# Antibody Fv mutations at the interface with a BadM/Rrf2 family regulator

The target is a BadM/Rrf2 family transcriptional regulator from the Terrabacteria group.

Target sequence: MSISSRFAVGVHILTLLEVNKGGVNSSEFIAGSVNTNPALIRKIMGMLKNAGLVNVRPGIAGANLAKDLSDITLFDVYKAVDVVQEKELFSIHEKPNPDCPVGRNIQNTIGPLFSTAQTALEKALGNVTIEDVVKDITEKEKLNNKM

Starting Fv, with the heavy chain (HC) and light chain (LC) each numbered sequentially: VH: EVQLVESGGGLIQPGGSLRLSCAASGLIYDKHDDSWVRQAPGKGLEWVSVIWDKGTTNYADSVKGRFTISRDNSKNTLYLQMNSLRAEDTAVYYCARSADHHYSWGQGTLVTVSS VL: DIQMTQSPSSLSASVGDRVTITCQASQDIDDILNWYQQKPGKAPKLLIYDADKLQTGVPSRFSGSGSGTDFTFTISSLQPEDIATYYCQQLYSPRETFGQGTRLEIK

Predicted structure:
Amino acid sequence: MSISSRFAVGVHILTLLEVNKGGVNSSEFIAGSVNTNPALIRKIMGMLKNAGLVNVRPGIAGANLAKDLSDITLFDVYKAVDVVQEKELFSIHEKPNPDCPVGRNIQNTIGPLFSTAQTALEKALGNVTIEDVVKDITEKEKLNNKM
Amino acid sequence: EVQLVESGGGLIQPGGSLRLSCAASGLIYDKHDDSWVRQAPGKGLEWVSVIWDKGTTNYADSVKGRFTISRDNSKNTLYLQMNSLRAEDTAVYYCARSADHHYSWGQGTLVTVSS
Amino acid sequence: DIQMTQSPSSLSASVGDRVTITCQASQDIDDILNWYQQKPGKAPKLLIYDADKLQTGVPSRFSGSGSGTDFTFTISSLQPEDIATYYCQQLYSPRETFGQGTRLEIK
């Protein structure tokens, strides 16, 4: 599924808002950096706004961050752009055949395993901030300029 | 509701130029994206070009370098300048506008490129 | 460019039938896909946007579903006025390509 592409674009948007702080951060400018359609950027920006991560004002060009970068985790972005059921990285098929030993037991077996994986994902994303992402990109850009 | 009317089509020889216009009237939204889409006789729809709300443009490979999309918001008019026309550019040309989840099409103008 | 492949190229169905048309993208386009209806001699008309959202004024017998690369357009009960060619279009990339179209006829 395409949740990860929205997530990556969401992170790209927030990073660009900081790196180009003070500049015009219109959906068309951001779309040029992401190499995507401005309509998609407007859609994802709406999700980020609804989550309280960005401000978009009528009559003012572009968008800006609504919070300090150190207060925005990757998990915050993941939640903001996630249009599927929360807490479910994996779907579990419904109504397996109860006349089969596997069918009648599979949900009770894989459910806790999937929940553990979901918790691990949430913890990992919660430990990384947009500030961390910006610092890493900035350092990589310094290395590129030296090459 | 917005109404879109294309004009400027006609018969032209290969290598010639035409400028298409698309006049918008009715309910005009502050933010809108405008496009040209063409349809060769008996064929499907082909995206040609877009100009987004802030004026950034893009083009299909088949027309890049030959066609230029532009817009005059003071006249609510979209343009397509077509240069170095080829036989394969023969089509009905539609303008389309996307605004506030409304997507409107004009009725089309025929461009025929023939010797 | 992202290629959009529709199936079938044409089909015939009876009034009242459930009709299904598919569209496949050459890469993941999320849900950024529109469906259009074009009747003979007329301009296209938007039916479905963002894969599954019904445009205002469009009858509820039309629906769409899908995400990623595989998309489905459905007419739940075909009506005589639904004779048309149907197109999908992706708006995920800056180059907003269409599928080749599906011609729908009534038996």

All structures here are predicted, and the changes in binding are computed from them rather than measured.

## CDR-L3 at target N37

The first variant carries LC E96D, in CDR-L3, where the original glutamate forms a hydrogen bond with target N37. Predicted affinity decreases relative to the starting design. The aspartate only grazes N37, and HC W52 also loses its contact with that residue. Aspartate keeps the charge but is one methylene shorter, so the likely problem is reach.

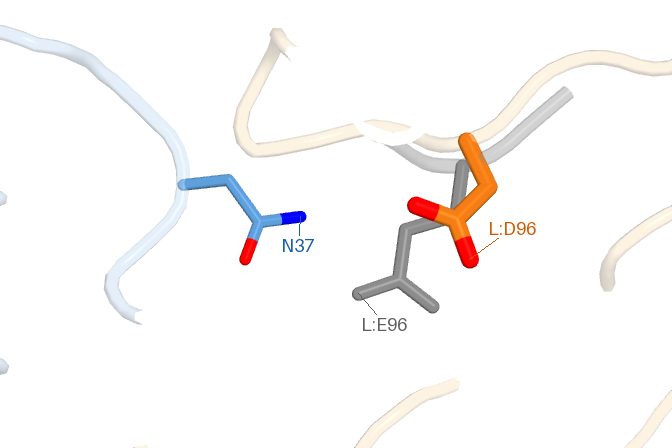
LC E96D beside target N37, with the old side chain in gray, the new one in orange and the target in blue. Throughout, dashed lines are the polar contacts of just the one model drawn; the text counts only contacts that most of the models share.

LC E96T replaces the same hydrogen-bonding glutamate with a small, neutral side chain. This variant also underperforms in silico, and the starting design remains the parent. Threonine has a hydroxyl that can form hydrogen bonds, but it makes almost no contact with target N37. Like aspartate, it is probably too short to span the gap.

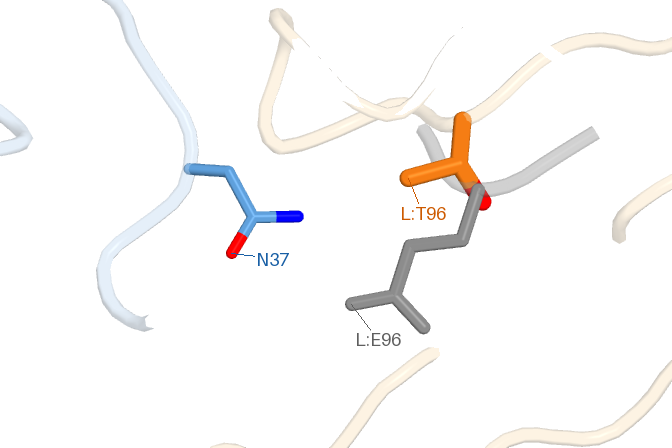
LC E96T with target N37.

## The heavy-chain face and the CDR-L1 edge

HC W52R changes a CDR-H2 tryptophan that lies against target E28, N37 and P38. The variant is predicted to bind far worse than the parent, and it cannot be placed reliably on the target. Although arginine might seem a good partner for E28, a flexible, charged side chain is probably a poor substitute for a flat ring spread across this patch.

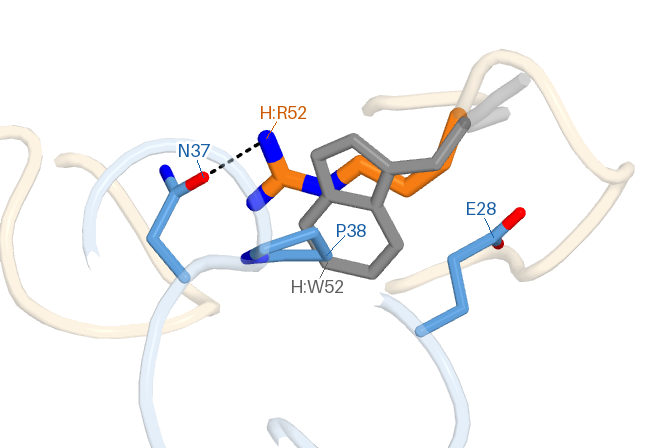
HC W52R with target E28, N37 and P38.

In CDR-H1, HC D33W puts a tryptophan in place of the aspartate that forms a salt bridge with target R42. Predicted affinity decreases sharply. No dependable model of the complex emerges, so the new contacts are unknown. The mutation removes a charge pair and adds considerable bulk, and either could be responsible.

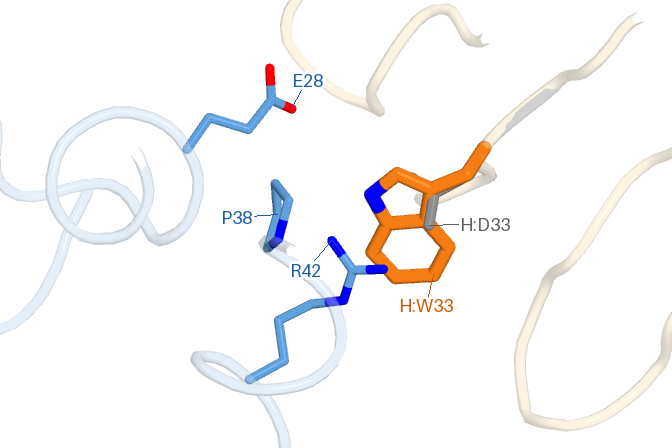
HC D33W laid onto the parent's pose, with target E28, P38 and R42.

LC D28M alters a CDR-L1 aspartate that only brushes target M1 and S2. Predicted affinity is essentially unchanged, and the mutation is not kept. The methionine has just a glancing contact with S2. Nearby, LC D30 gains contacts with target S4 and S5, including a hydrogen bond to the S5 backbone, yet these bring no evident benefit.

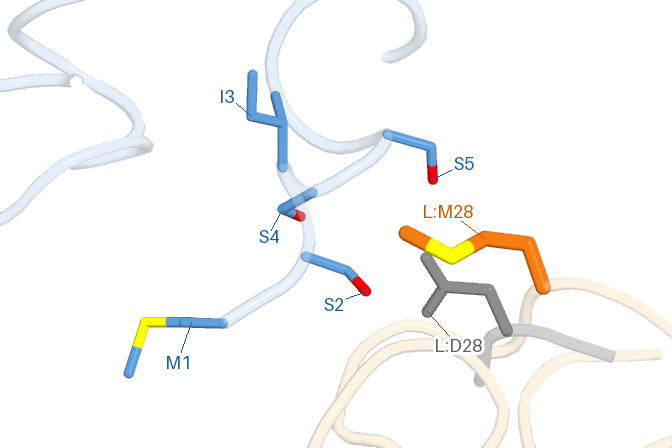
LC D28M with target M1, S2, I3, S4 and S5.

HC D33T exchanges the aspartate paired with target R42 for a neutral residue of similar size. The variant underperforms by a wide margin in silico, and its position on the target is uncertain. Bulk is an unlikely explanation for threonine, which points to the lost salt bridge as the problem it shares with tryptophan.

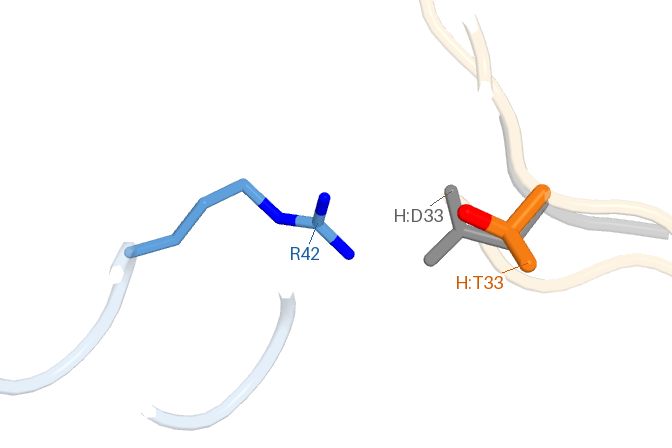
HC D33T laid onto the parent's pose, with target R42.

HC T56R affects a CDR-H2 threonine that rests against target E28 and hydrogen bonds to it through both backbone and side chain. The result is a large decrease in predicted affinity, with no trustworthy arrangement of the complex. The small hydroxyl group probably fits E28 in a way that a long arginine cannot reproduce, despite its complementary charge.

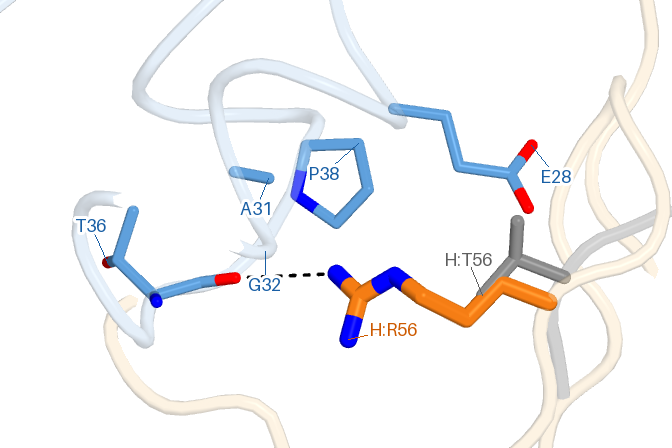
HC T56R with target E28, A31, G32, T36 and P38.

With HC D33Q, an amide replaces the carboxylate that pairs with target R42. This variant is also predicted to bind far worse, and its binding geometry is unresolved. Glutamine can accept hydrogen bonds but carries no charge. Since aromatic, hydroxyl and amide replacements all fare poorly, the negative charge appears to be what matters here.

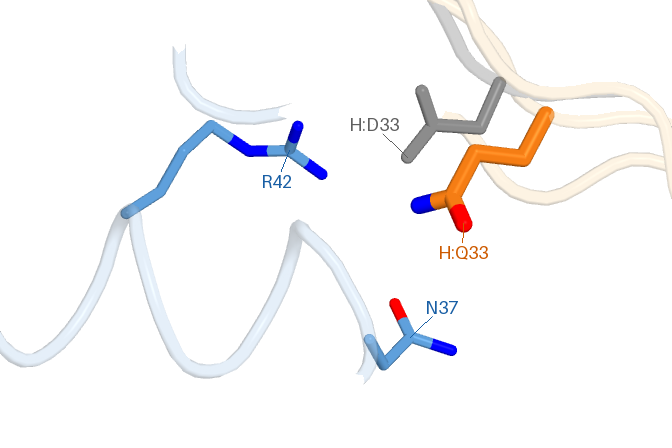
HC D33Q with target N37 and R42.

LC I29V shortens a CDR-L1 isoleucine that has no persistent contact with the target. The variant performs on a par with the parent in silico and is not carried forward. Valine does not engage the target either, and it presumably supports the loop about as well as isoleucine does.

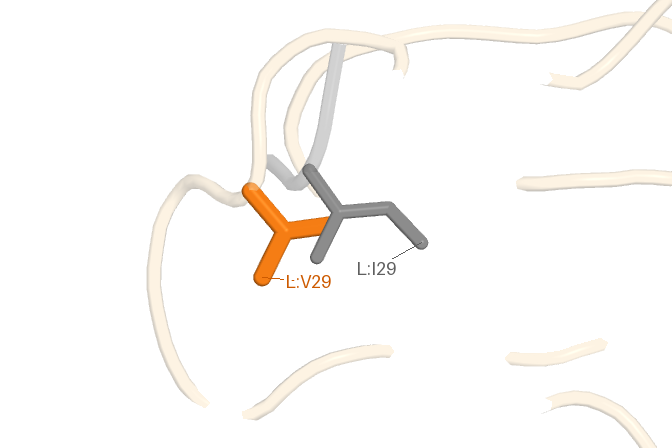
LC I29V, with no target residue near enough to be drawn.

## The loops around target E28 and T36 to K43

LC P94Q replaces a CDR-L3 proline that sits against target T36. Predicted affinity increases, and this variant becomes the parent. Glutamine keeps the contact with T36 and adds a hydrogen bond to its backbone. Proline has no hydrogen-bond donor to offer, so the added bond to this target loop is the likely source of the gain.

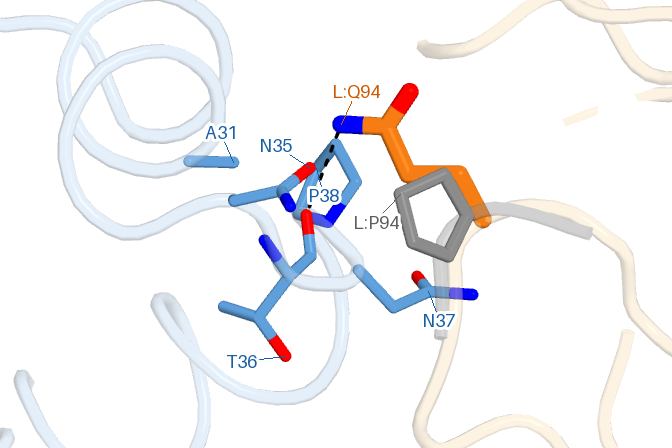
LC P94Q with target A31, N35, T36, N37 and P38.

On the new parent, HC K54R changes a CDR-H2 lysine that leans on target E28 and bonds to it through the lysine's backbone. The variant is predicted to bind worse, so lysine stays. Arginine preserves both interactions and also reaches target S26 and A61. The contacts do not explain the decrease, but they do show that touching more of the target need not help.

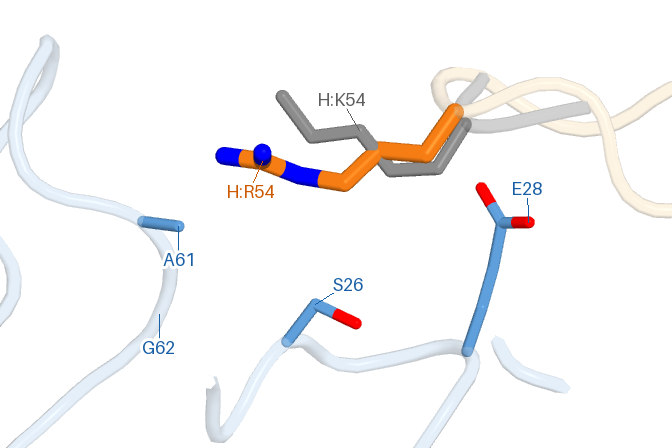
HC K54R with target S26, E28, A61 and G62.

LC I32M swaps a CDR-L1 isoleucine, which touches target L40 and K43 in the parent, for an unbranched hydrophobic residue. It outperforms the parent in silico and is carried forward together with LC P94Q. Methionine retains those contacts and extends to target A39. Its longer, more flexible side chain probably follows the surface of this helix more closely.

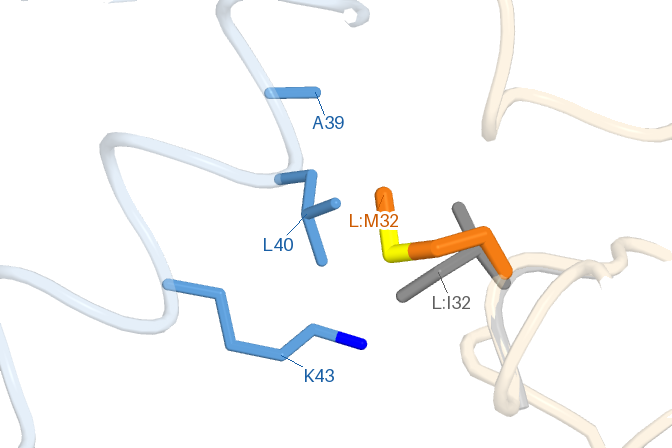
LC I32M with target A39, L40 and K43.

LC E96Q keeps the length of the glutamate that hydrogen bonds to target N37 while removing its charge. Predicted affinity decreases steeply. The glutamine scarcely meets N37, and packing is also lost between LC M32 and target K43 and between LC Q94 and target T36. Taken with the aspartate and threonine variants, this suggests that the position needs both a carboxylate and the length to deliver it.

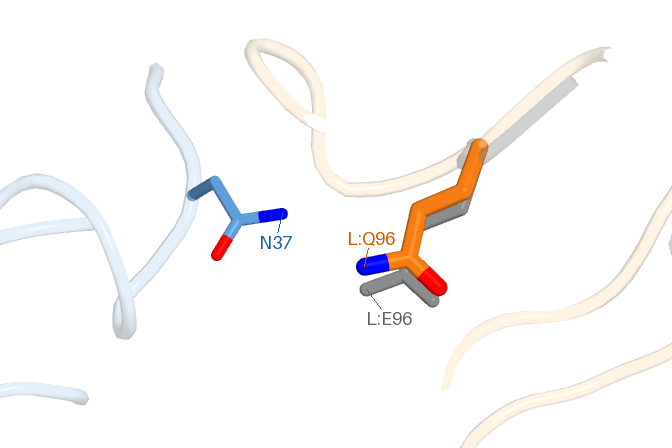
LC E96Q with target N37.

LC Q94P restores the original proline in place of the glutamine that contacts target T36 and bonds to its backbone. The reversion underperforms in silico, and glutamine is retained. Proline lies against target T36 and N37 but lacks the hydrogen bond. This supports the idea that the bond is useful, with either isoleucine or methionine at LC position 32.

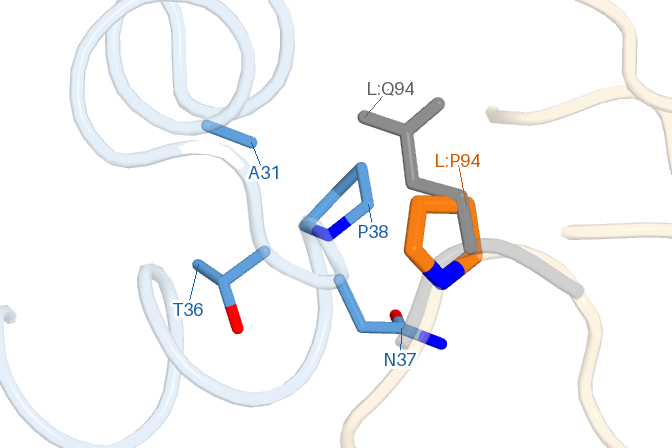
LC Q94P with target A31, T36, N37 and P38.

## CDR-L2 and CDR-H2

LC D50E lengthens the CDR-L2 aspartate that forms a salt bridge with target K43. The variant is predicted to bind about as well as the parent, which keeps its aspartate. Glutamate maintains the bridge and adds packing against K43. However, LC K53 now sits near the like-charged K43, and packing is lost between LC M32 and target K43 and between LC D30 and target R6. The gains and losses may cancel.

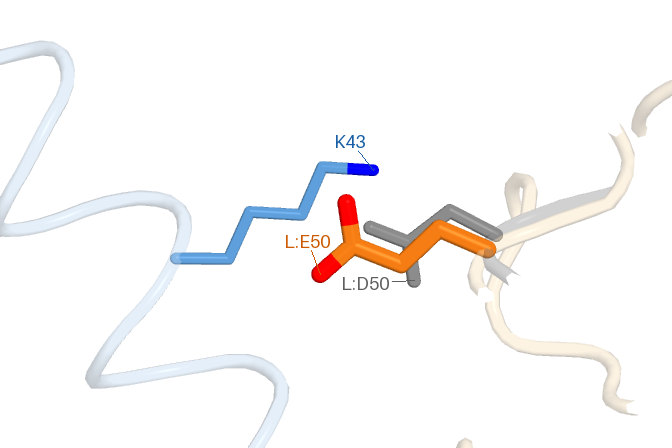
LC D50E with target K43.

HC G55S adds a small side chain to a CDR-H2 glycine whose backbone hydrogen bonds to target E28. Predicted affinity holds roughly steady, and the parent is unchanged. Serine loses the bond and makes only faint contact with E28. The neighboring loop residues may hold E28 well enough to make this particular bond dispensable.

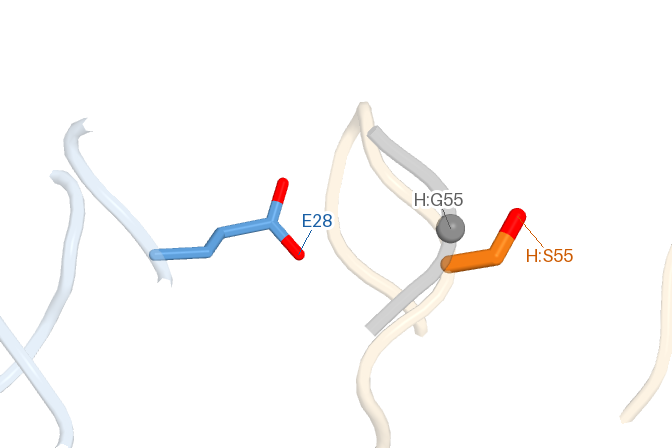
HC G55S with target E28.

HC W52F places a smaller aromatic ring where tryptophan meets target E28, N37 and P38. In silico the variant roughly matches the parent, and it is not adopted. Phenylalanine touches the same residues, while LC Q94 shifts its packing from target T36 to P38. Set beside the arginine variant, this suggests that an aromatic face matters more than tryptophan itself.

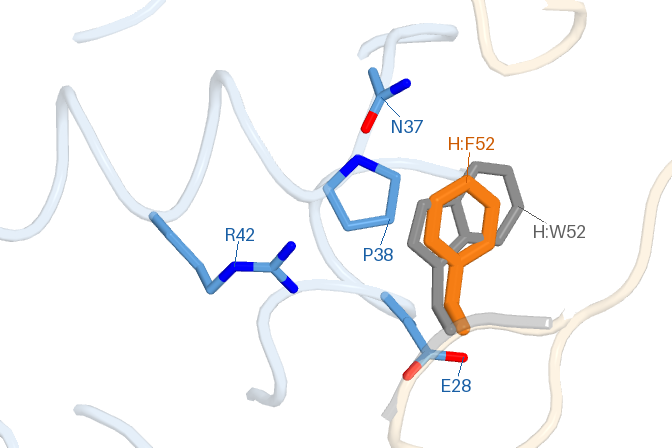
HC W52F with target E28, N37, P38 and R42.

## The whole interface

The best design combines LC P94Q and LC I32M with an unchanged heavy chain. It is predicted to bind far better than the starting design, although confidence in its modelled interface is only moderate.

Final sequence: VH: EVQLVESGGGLIQPGGSLRLSCAASGLIYDKHDDSWVRQAPGKGLEWVSVIWDKGTTNYADSVKGRFTISRDNSKNTLYLQMNSLRAEDTAVYYCARSADHHYSWGQGTLVTVSS VL: DIQMTQSPSSLSASVGDRVTITCQASQDIDDMLNWYQQKPGKAPKLLIYDADKLQTGVPSRFSGSGSGTDFTFTISSLQPEDIATYYCQQLYSQRETFGQGTRLEIK

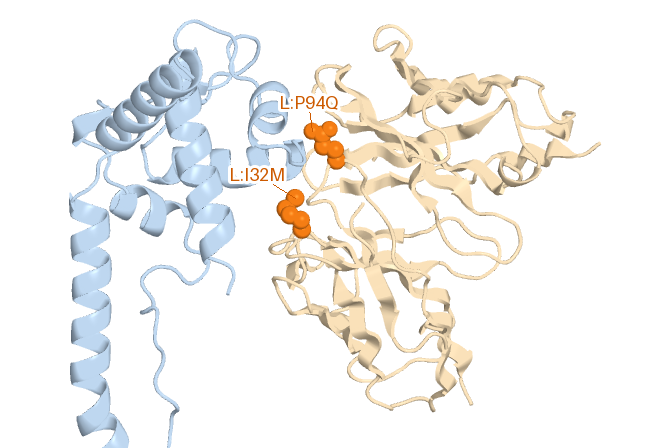
The final complex, with the target in pale blue, the binder in pale orange and the side chains from LC I32M and LC P94Q as orange spheres.

The predictions favor acidic residues opposite the target's basic helical side chains. The clearest case is HC D33 against target R42, where every neutral replacement tried is very costly. LC D50 pairs with target K43, and glutamate serves about equally well there. LC D30 and D31 form salt bridges with target R6, and D31 also with K43, though neither position is tested by mutation.

At target T36 and N37, the predictions favor polar side chains long enough to supplement the hydrogen bonds made by the backbone of LC L91, Y92 and S93. That means glutamine at LC 94 and glutamate at LC 96. On the adjoining helix, target A39, L40 and K43 are better served by a flexible methionine at LC 32 than by isoleucine.

Around target E28, the favored arrangement is an aromatic ring at HC 52, lysine at HC 54 and a small, hydrogen-bonding threonine at HC 56. The changes tried at LC 28, LC 29 and HC 55 make little difference. The predictions argue against neutralizing HC D33, shortening or neutralizing LC E96, and placing arginine at HC 52, 54 or 56 simply because an acidic target residue lies nearby.